Designing an antibody Fv against a Vibrio HTH psq-type domain-containing protein

Target sequence: MLQKRTSGRPASDDKTIFAVYDQAKTYTNVSVAKQNGISLSTVSRFKRIVKNDPDRFQEYMTKEEYAVLKYKKDIKGK

Starting Fv: VH: QVQLQQSGPDVVRPGVSVKISCKGSGYTFTDYNMHWVKQSHAKSLEWIGVILPGSGDTKYNQKFKGKAAITVDKSSSTAYLELARLTSEDSAIYYCASVSDITLDHYWGQGTSVTVSS VL: DIVLTQSPATLSVTPGDSVSLSCRASQTIGMGLHWYQQKSHESPRLLIKYINFLNSGIPSRFSGSGSGTDFTLSINSVETEDFGMYFCQQDAELPWTFGAGTKLELK

The starting Fv sits against target helices. Its heavy chain meets Lys25, Lys47, Lys51, Val68 and Lys72, while its light chain gathers around Tyr71 and reaches Glu64, Ala67 and Val68. All structures and outcomes here are computed, with no measured affinity behind them.

Binder residues are marked HC (heavy chain) or LC (light chain), and unmarked residues are the target's. Numbering is sequential along each chain, not by an antibody scheme. Each round mutates the working design, meaning the best so far, and its mutations are dropped unless they improve on it.

Q: Round 1 makes LC p.Ile29Tyr and LC p.Met31Leu in CDR-L1. The isoleucine grazes Tyr71, and the methionine lies against Ala67 and Tyr71. What follows?

A: The variant ranks far worse and has no reliable pose. Branched leucine may fit the helix less well than flexible methionine, or tyrosine may distort the loop.

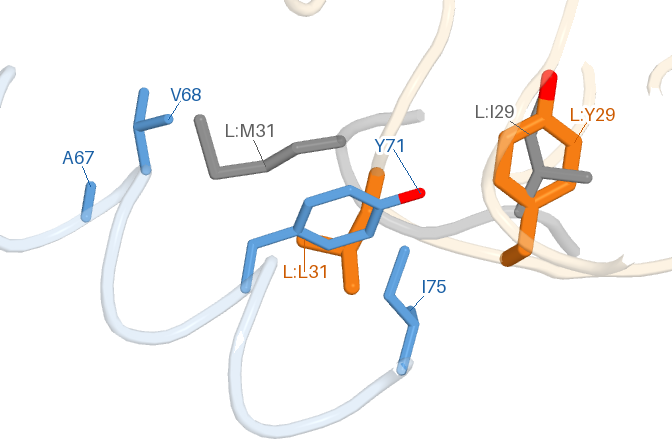
LC p.Met31Leu and LC p.Ile29Tyr are overlaid on the earlier pose near Ala67 and Tyr71, with old side chains gray, new ones orange and target residues blue. Throughout, dashed lines are the polar contacts of just the one model drawn; the text follows the consensus of the predictions, so the two can differ.

Q: In CDR-H1, HC Asp31 forms a salt bridge with Lys47, while in CDR-L2, LC Phe53 covers Glu64 and Val68. How does round 2 fare with HC p.Asp31Arg and LC p.Phe53Tyr?

A: It is predicted to bind worse, and its placement is uncertain. Reversing the charge beside Lys47 plausibly turns attraction into repulsion, though the added hydroxyl could also contribute.

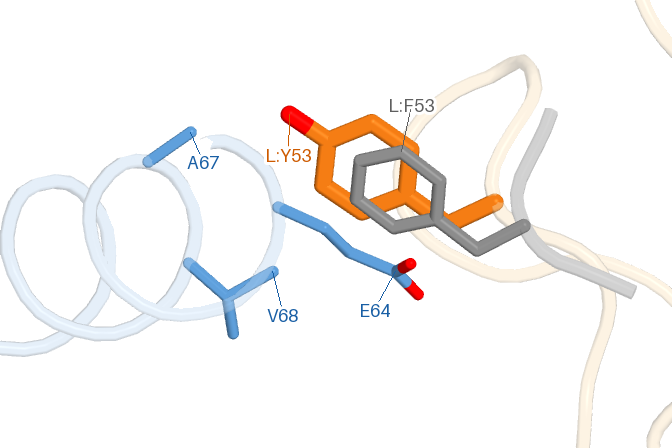
LC p.Phe53Tyr is overlaid on the earlier pose beside Glu64, Ala67 and Val68.

Q: Round 3 pairs HC p.Thr103Gln, at a CDR-H3 contact with Lys25, with LC p.Phe53His, over Glu64 and Val68. What is the effect?

A: The pair ranks worse. No dependable pose emerges, but smaller, more polar histidine may cover Val68 poorly, or glutamine may fit awkwardly against Lys25.

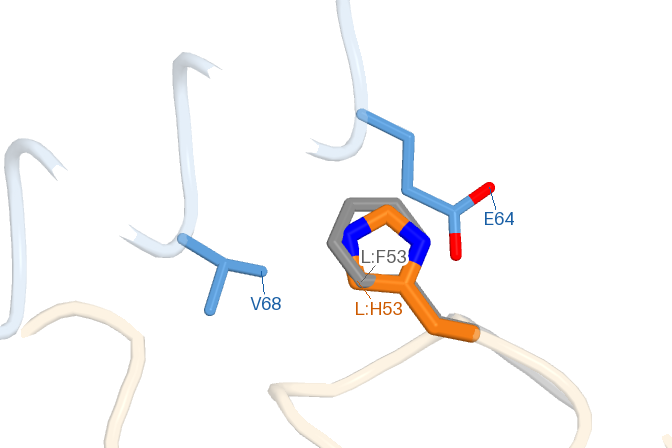
LC p.Phe53His appears beside Glu64 and Val68.

Q: LC Ile29 brushes Tyr71, and LC Gly32 makes a backbone hydrogen bond to it. What do LC p.Ile29Leu and LC p.Gly32Arg do in round 4?

A: They are predicted to be very damaging, and the Fv cannot be placed with confidence. There may be no room for arginine where glycine approaches Tyr71.

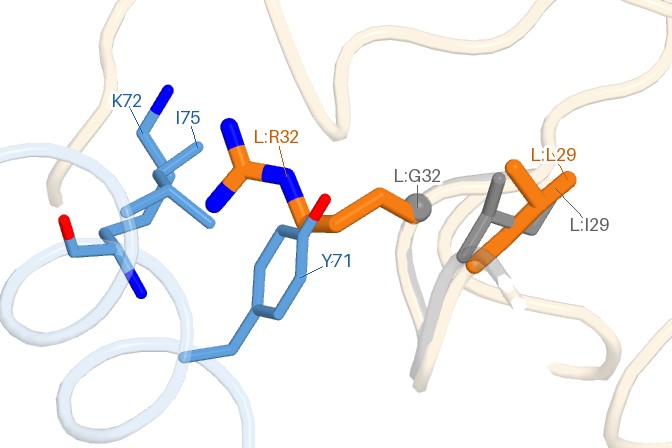
LC p.Gly32Arg and LC p.Ile29Leu are overlaid on the earlier pose near Tyr71, Lys72 and Ile75.

Q: Round 5 tries LC p.Gly30Ser and, in CDR-L3, LC p.Ala92Tyr. The glycine has no lasting contact, and the alanine's backbone hydrogen-bonds to Tyr71. What happens?

A: The variant is predicted to bind better and becomes the working design. LC Ser30 rests against Tyr71, while LC Tyr92 keeps the backbone bond and reaches Ile75 and Lys78. LC Glu93 gains a salt bridge with Lys78 and HC Thr28 meets Asn29, although LC Gly32 loses its bond. The broader contact surface probably helps, but neither mutation can be credited alone.

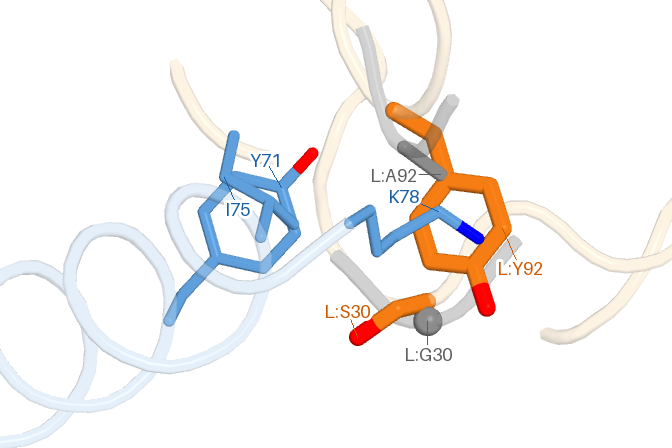
LC p.Ala92Tyr and LC p.Gly30Ser appear with Tyr71, Ile75 and Lys78.

Q: In CDR-H3, HC Ser100 skims Lys72. HC Ile102 now lies against Tyr21, Lys47 and Lys51, with a backbone hydrogen bond to Tyr21. What comes of HC p.Ser100Thr and HC p.Ile102Leu in round 6?

A: They are predicted to be tolerated, ranking about the same, and are not kept. HC Thr100 makes a backbone bond to Lys72, which HC Asp101 also touches. HC Leu102 adds Ala24 and Lys25 but loses the Tyr21 bond, so gains and losses may cancel.

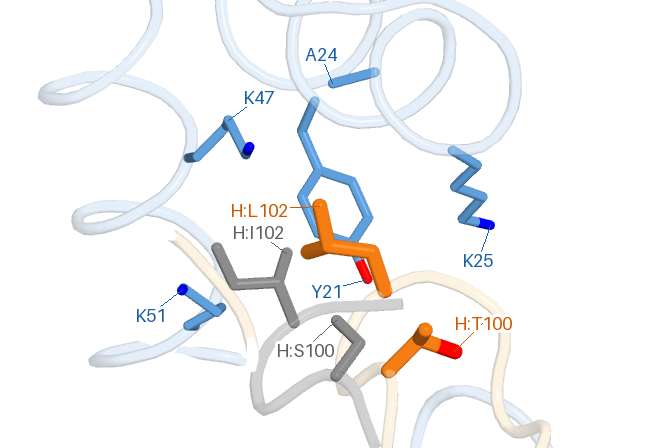
HC p.Ile102Leu and HC p.Ser100Thr appear with Tyr21, Ala24, Lys25, Lys47 and Lys51.

Q: Round 7 brings LC p.Tyr50Ser and LC p.Phe53Arg to CDR-L2, where the tyrosine covers Val68 and Tyr71 and the phenylalanine covers Glu64 and Val68. How does it rank?

A: It ranks far worse, without a trustworthy pose. Arginine could in principle pair with Glu64, but removing both rings likely sacrifices the hydrophobic cover over Val68.

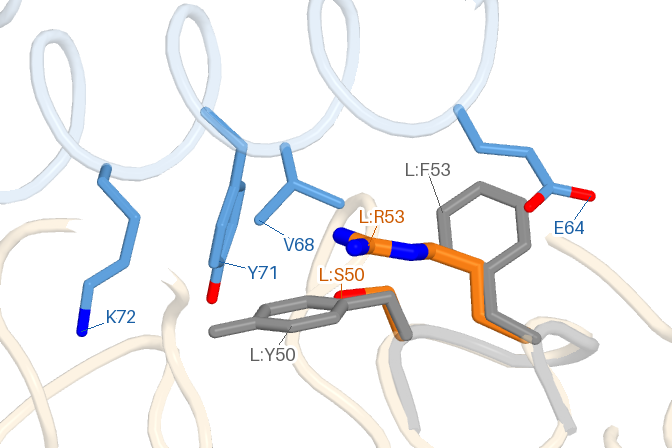
LC p.Tyr50Ser and LC p.Phe53Arg are overlaid on the earlier pose near Glu64, Val68 and Tyr71.

Q: Round 8 combines HC p.Ile102Leu, beside Tyr21, Lys47 and Lys51, with HC p.Leu104Ser, replacing a leucine that touches Val68. What is expected?

A: The pair is predicted to be advantageous, and both mutations are kept. HC Ser104 still touches Val68 and hydrogen-bonds to Glu64. HC Leu102 holds Tyr21 and Lys51 but leaves Lys47. LC Tyr50 gains a hydrogen bond to Lys72 and LC Phe53 reaches Ala67, while HC Thr28 releases Asn29. Round 6 hints that serine, a small donor beside an acid, matters more, but does not isolate it.

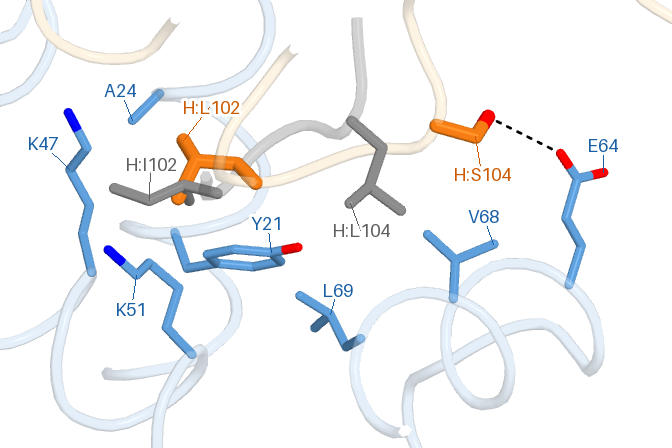
HC p.Ile102Leu and HC p.Leu104Ser appear with Tyr21, Lys51, Glu64 and Val68.

Q: LC Gly32 now only grazes Tyr71, while LC Tyr50 covers Val68 and Tyr71 and bonds to Lys72. What do LC p.Gly32Leu and LC p.Tyr50Phe do in round 9?

A: Predicted binding is far worse, and the pose is unresolved. Phenylalanine lacks the hydroxyl that can bond to Lys72, and leucine may crowd Tyr71.

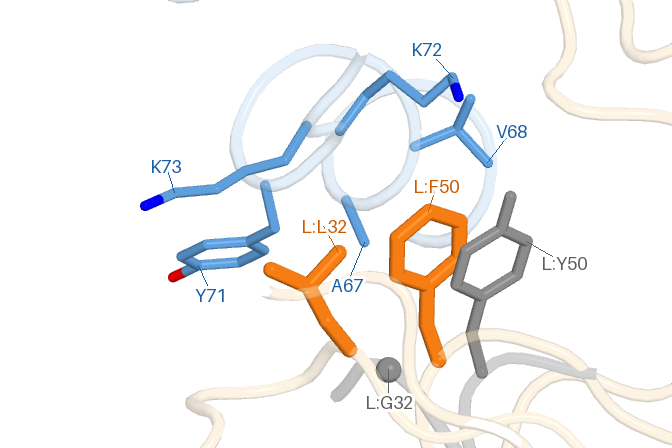
LC p.Tyr50Phe and LC p.Gly32Leu appear with Val68, Tyr71 and Lys72.

Q: Round 10 makes HC p.Ser100Met and HC p.Leu102Lys. The serine's backbone bonds to Lys72, and the leucine engages Tyr21 and Lys51. What results?

A: The variant ranks worse. HC Met100 has no stable contact, and HC Lys102 shifts to Lys25. HC Ser104 loses its contacts and LC Tyr50 its Lys72 bond, though HC Thr28 and HC Asp31 pick up Asn29. Repulsion from the target's lysines may displace the loop.

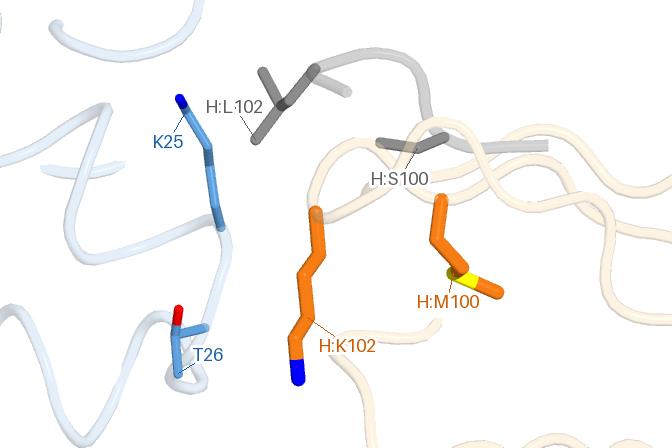
HC p.Leu102Lys and HC p.Ser100Met appear near Lys25 and Thr26, with the old binder overlaid on the new pose.

Q: HC Asp101 forms a salt bridge with Lys51, and LC Tyr50 engages Val68, Tyr71 and Lys72. How does round 11 fare with HC p.Asp101Asn and LC p.Tyr50Pro?

A: It is predicted to bind far worse and yields no convincing pose. Asparagine removes the charge, while proline removes the aromatic ring and constrains the backbone. Either could be responsible.

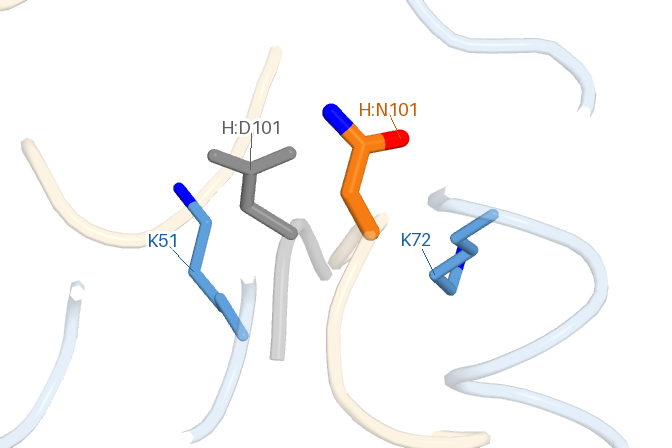
HC p.Asp101Asn is overlaid on the earlier pose beside Lys51 and Lys72.

Q: Round 12 tries LC p.Gly32Asn and LC p.Asp91Leu. The glycine brushes Tyr71, while the aspartate rests against it and hydrogen-bonds to it. What follows?

A: The variant ranks far worse and adopts a different pose. LC Asn32 contacts and bonds to Tyr66, and LC Leu91 only skims Lys70 and Asp74. Disturbing the polar surroundings of Tyr71 may remove an anchor.

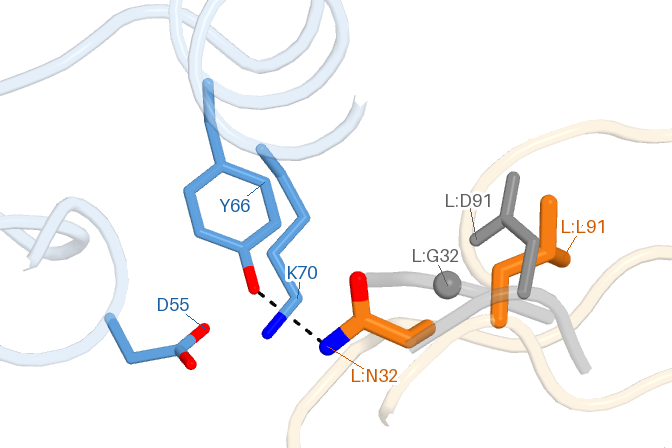
LC p.Gly32Asn and LC p.Asp91Leu appear near Asp55, Tyr66 and Lys70, with the old binder overlaid on the new pose.

Q: HC Ser100 bonds through its backbone to Lys72, and HC Asp101 pairs with Lys51. What do HC p.Ser100Pro and HC p.Asp101Tyr do in round 13?

A: They are predicted to be damaging. HC Pro100 preserves the backbone bond and HC Leu102 gains Lys47, but HC Tyr101 merely leans on Lys51. The lost salt bridge is a likely cause, though proline could also strain the loop.

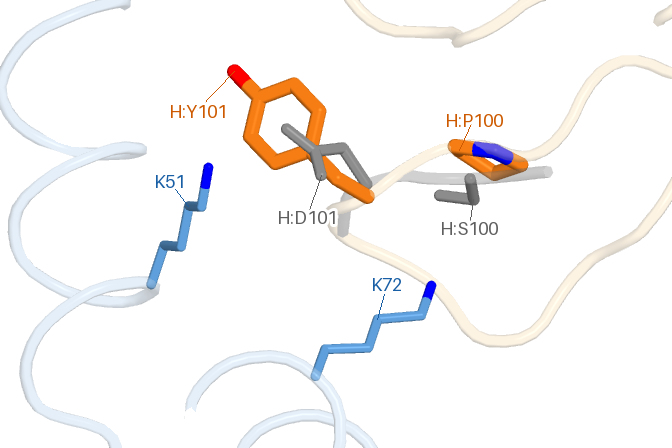
HC p.Asp101Tyr and HC p.Ser100Pro appear with Lys51 and Lys72.

Q: Round 14 joins HC p.Leu102Phe, at the contact with Tyr21 and Lys51, to LC p.Asn52Glu, at a CDR-L2 position without a regular partner. How does it rank?

A: It ranks better, and both mutations enter the working design. HC Phe102 keeps the leucine's contacts and adds Lys47, while LC Glu52 finds no steady partner. The ring plausibly suits Tyr21 and the lysines' hydrocarbon stems, though extra negative charge might also help at a distance.

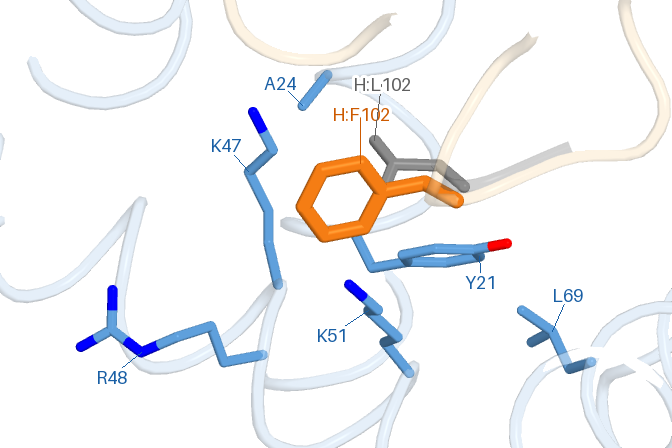
HC p.Leu102Phe appears with Tyr21, Lys47 and Lys51.

Q: HC Phe102 sits among Tyr21, Lys47 and Lys51, and LC Asp91 bonds to Tyr71. What comes of HC p.Phe102Tyr and LC p.Asp91His in round 15?

A: The variant is predicted to bind worse. HC Tyr102 retains those contacts, and LC His91 lies against Tyr71, bonding through both backbone and side chain. However, LC Tyr92 loses its Tyr71 bond, and Lys78 loses its salt bridge to LC Glu93 and its backbone bond to HC Lys59. Histidine may nudge CDR-L3 out of position.

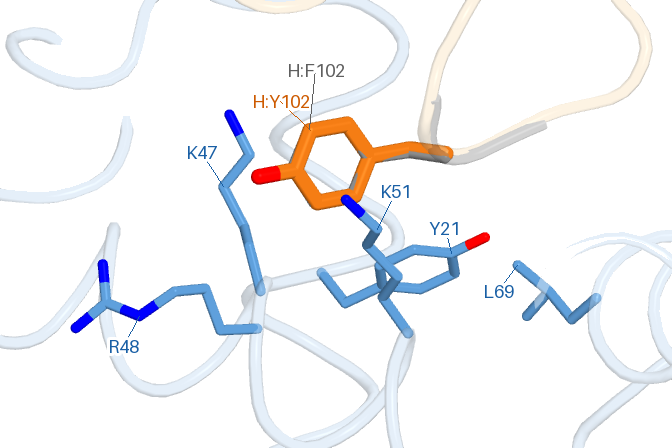
HC p.Phe102Tyr appears with Tyr21, Lys47 and Lys51.

Q: Round 16 makes HC p.Phe102Trp, amid Tyr21, Lys47 and Lys51, and HC p.Ser104Trp, where serine bonds to Glu64 and touches Val68. What happens?

A: The pair is predicted to be strongly damaging. HC Trp102 keeps the backbone bond and both lysines but no longer packs against Tyr21. HC Trp104 touches Glu65 and Val68 without bonding to Glu64, and LC Tyr50 loses its Lys72 bond. Two tryptophans probably overfill the space.

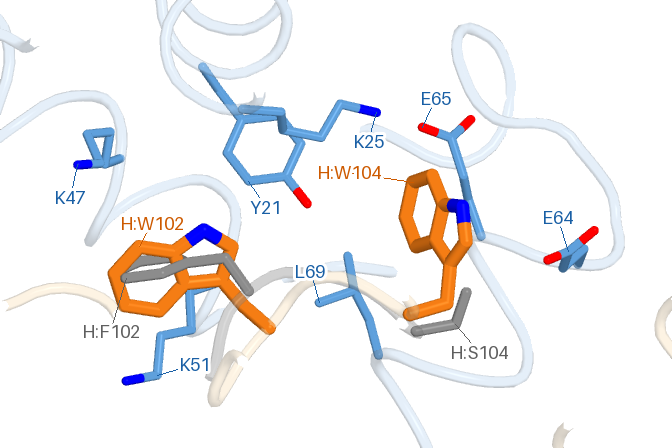
HC p.Phe102Trp and HC p.Ser104Trp appear with Tyr21, Lys47, Lys51, Glu64 and Glu65.

Q: HC Phe102 contacts Tyr21, Lys47 and Lys51, while LC Ile29 just reaches Tyr71. How does round 17 fare with HC p.Phe102Leu and LC p.Ile29Tyr?

A: It ranks far worse. HC Leu102 gives up Lys47, and LC Tyr29 makes no lasting contact. LC Ser30 leaves Tyr71, and LC Glu93 loses its salt bridge. As in round 1, tyrosine may deform CDR-L1, though it is never tested alone.

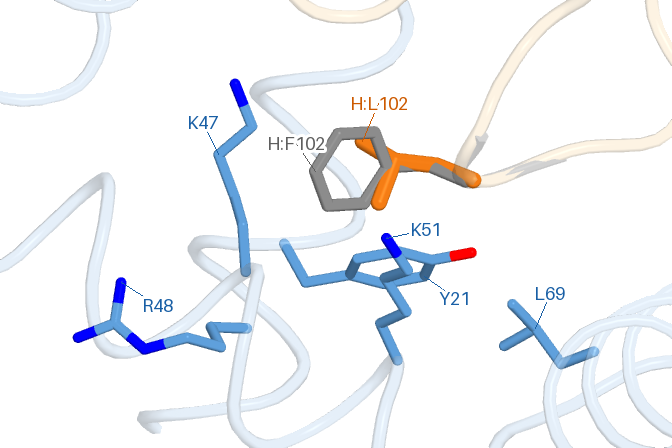
HC p.Phe102Leu appears with Tyr21, Lys47 and Lys51.

The best design is that of round 14, which ranks far better than the start and has a confidently predicted interface. It carries HC p.Ile102Phe, HC p.Leu104Ser, LC p.Gly30Ser, LC p.Asn52Glu and LC p.Ala92Tyr.

Final Fv: VH: QVQLQQSGPDVVRPGVSVKISCKGSGYTFTDYNMHWVKQSHAKSLEWIGVILPGSGDTKYNQKFKGKAAITVDKSSSTAYLELARLTSEDSAIYYCASVSDFTSDHYWGQGTSVTVSS VL: DIVLTQSPATLSVTPGDSVSLSCRASQTISMGLHWYQQKSHESPRLLIKYIEFLNSGIPSRFSGSGSGTDFTLSINSVETEDFGMYFCQQDYELPWTFGAGTKLELK

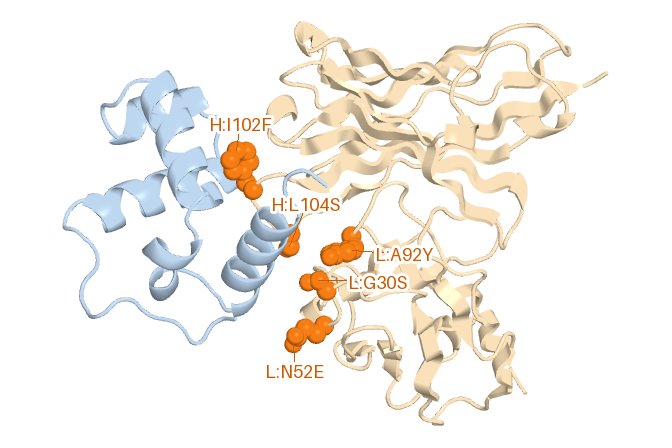
The final complex shows the target in pale blue and the binder in pale orange, with side chains that differ from the start as orange spheres.

Because mutations come in pairs, preferences at single positions are inferences. The predictions favor a light chain that encloses Tyr71, using small LC Ser30 and LC Gly32, flexible LC Met31 and hydrogen-bonding LC Asp91. They favor aromatic rings at LC Tyr50 and LC Phe53 along the helix from Glu64 to Lys72, and at LC Tyr92 against Ile75 and Lys78.

They also favor complementary charges: HC Asp31 with Lys47, HC Asp101 with Lys51, LC Glu93 with Lys78, and framework LC Lys49 with Glu64. In CDR-H3, the preferred combination is hydrophobic HC Phe102 against Tyr21 and small, polar HC Ser104 beside Glu64. The predictions argue against placing positive charge near the target's lysines, removing the CDR-L2 rings, enlarging LC Ile29 or LC Gly32, replacing LC Asp91, or crowding CDR-H3 with tryptophans.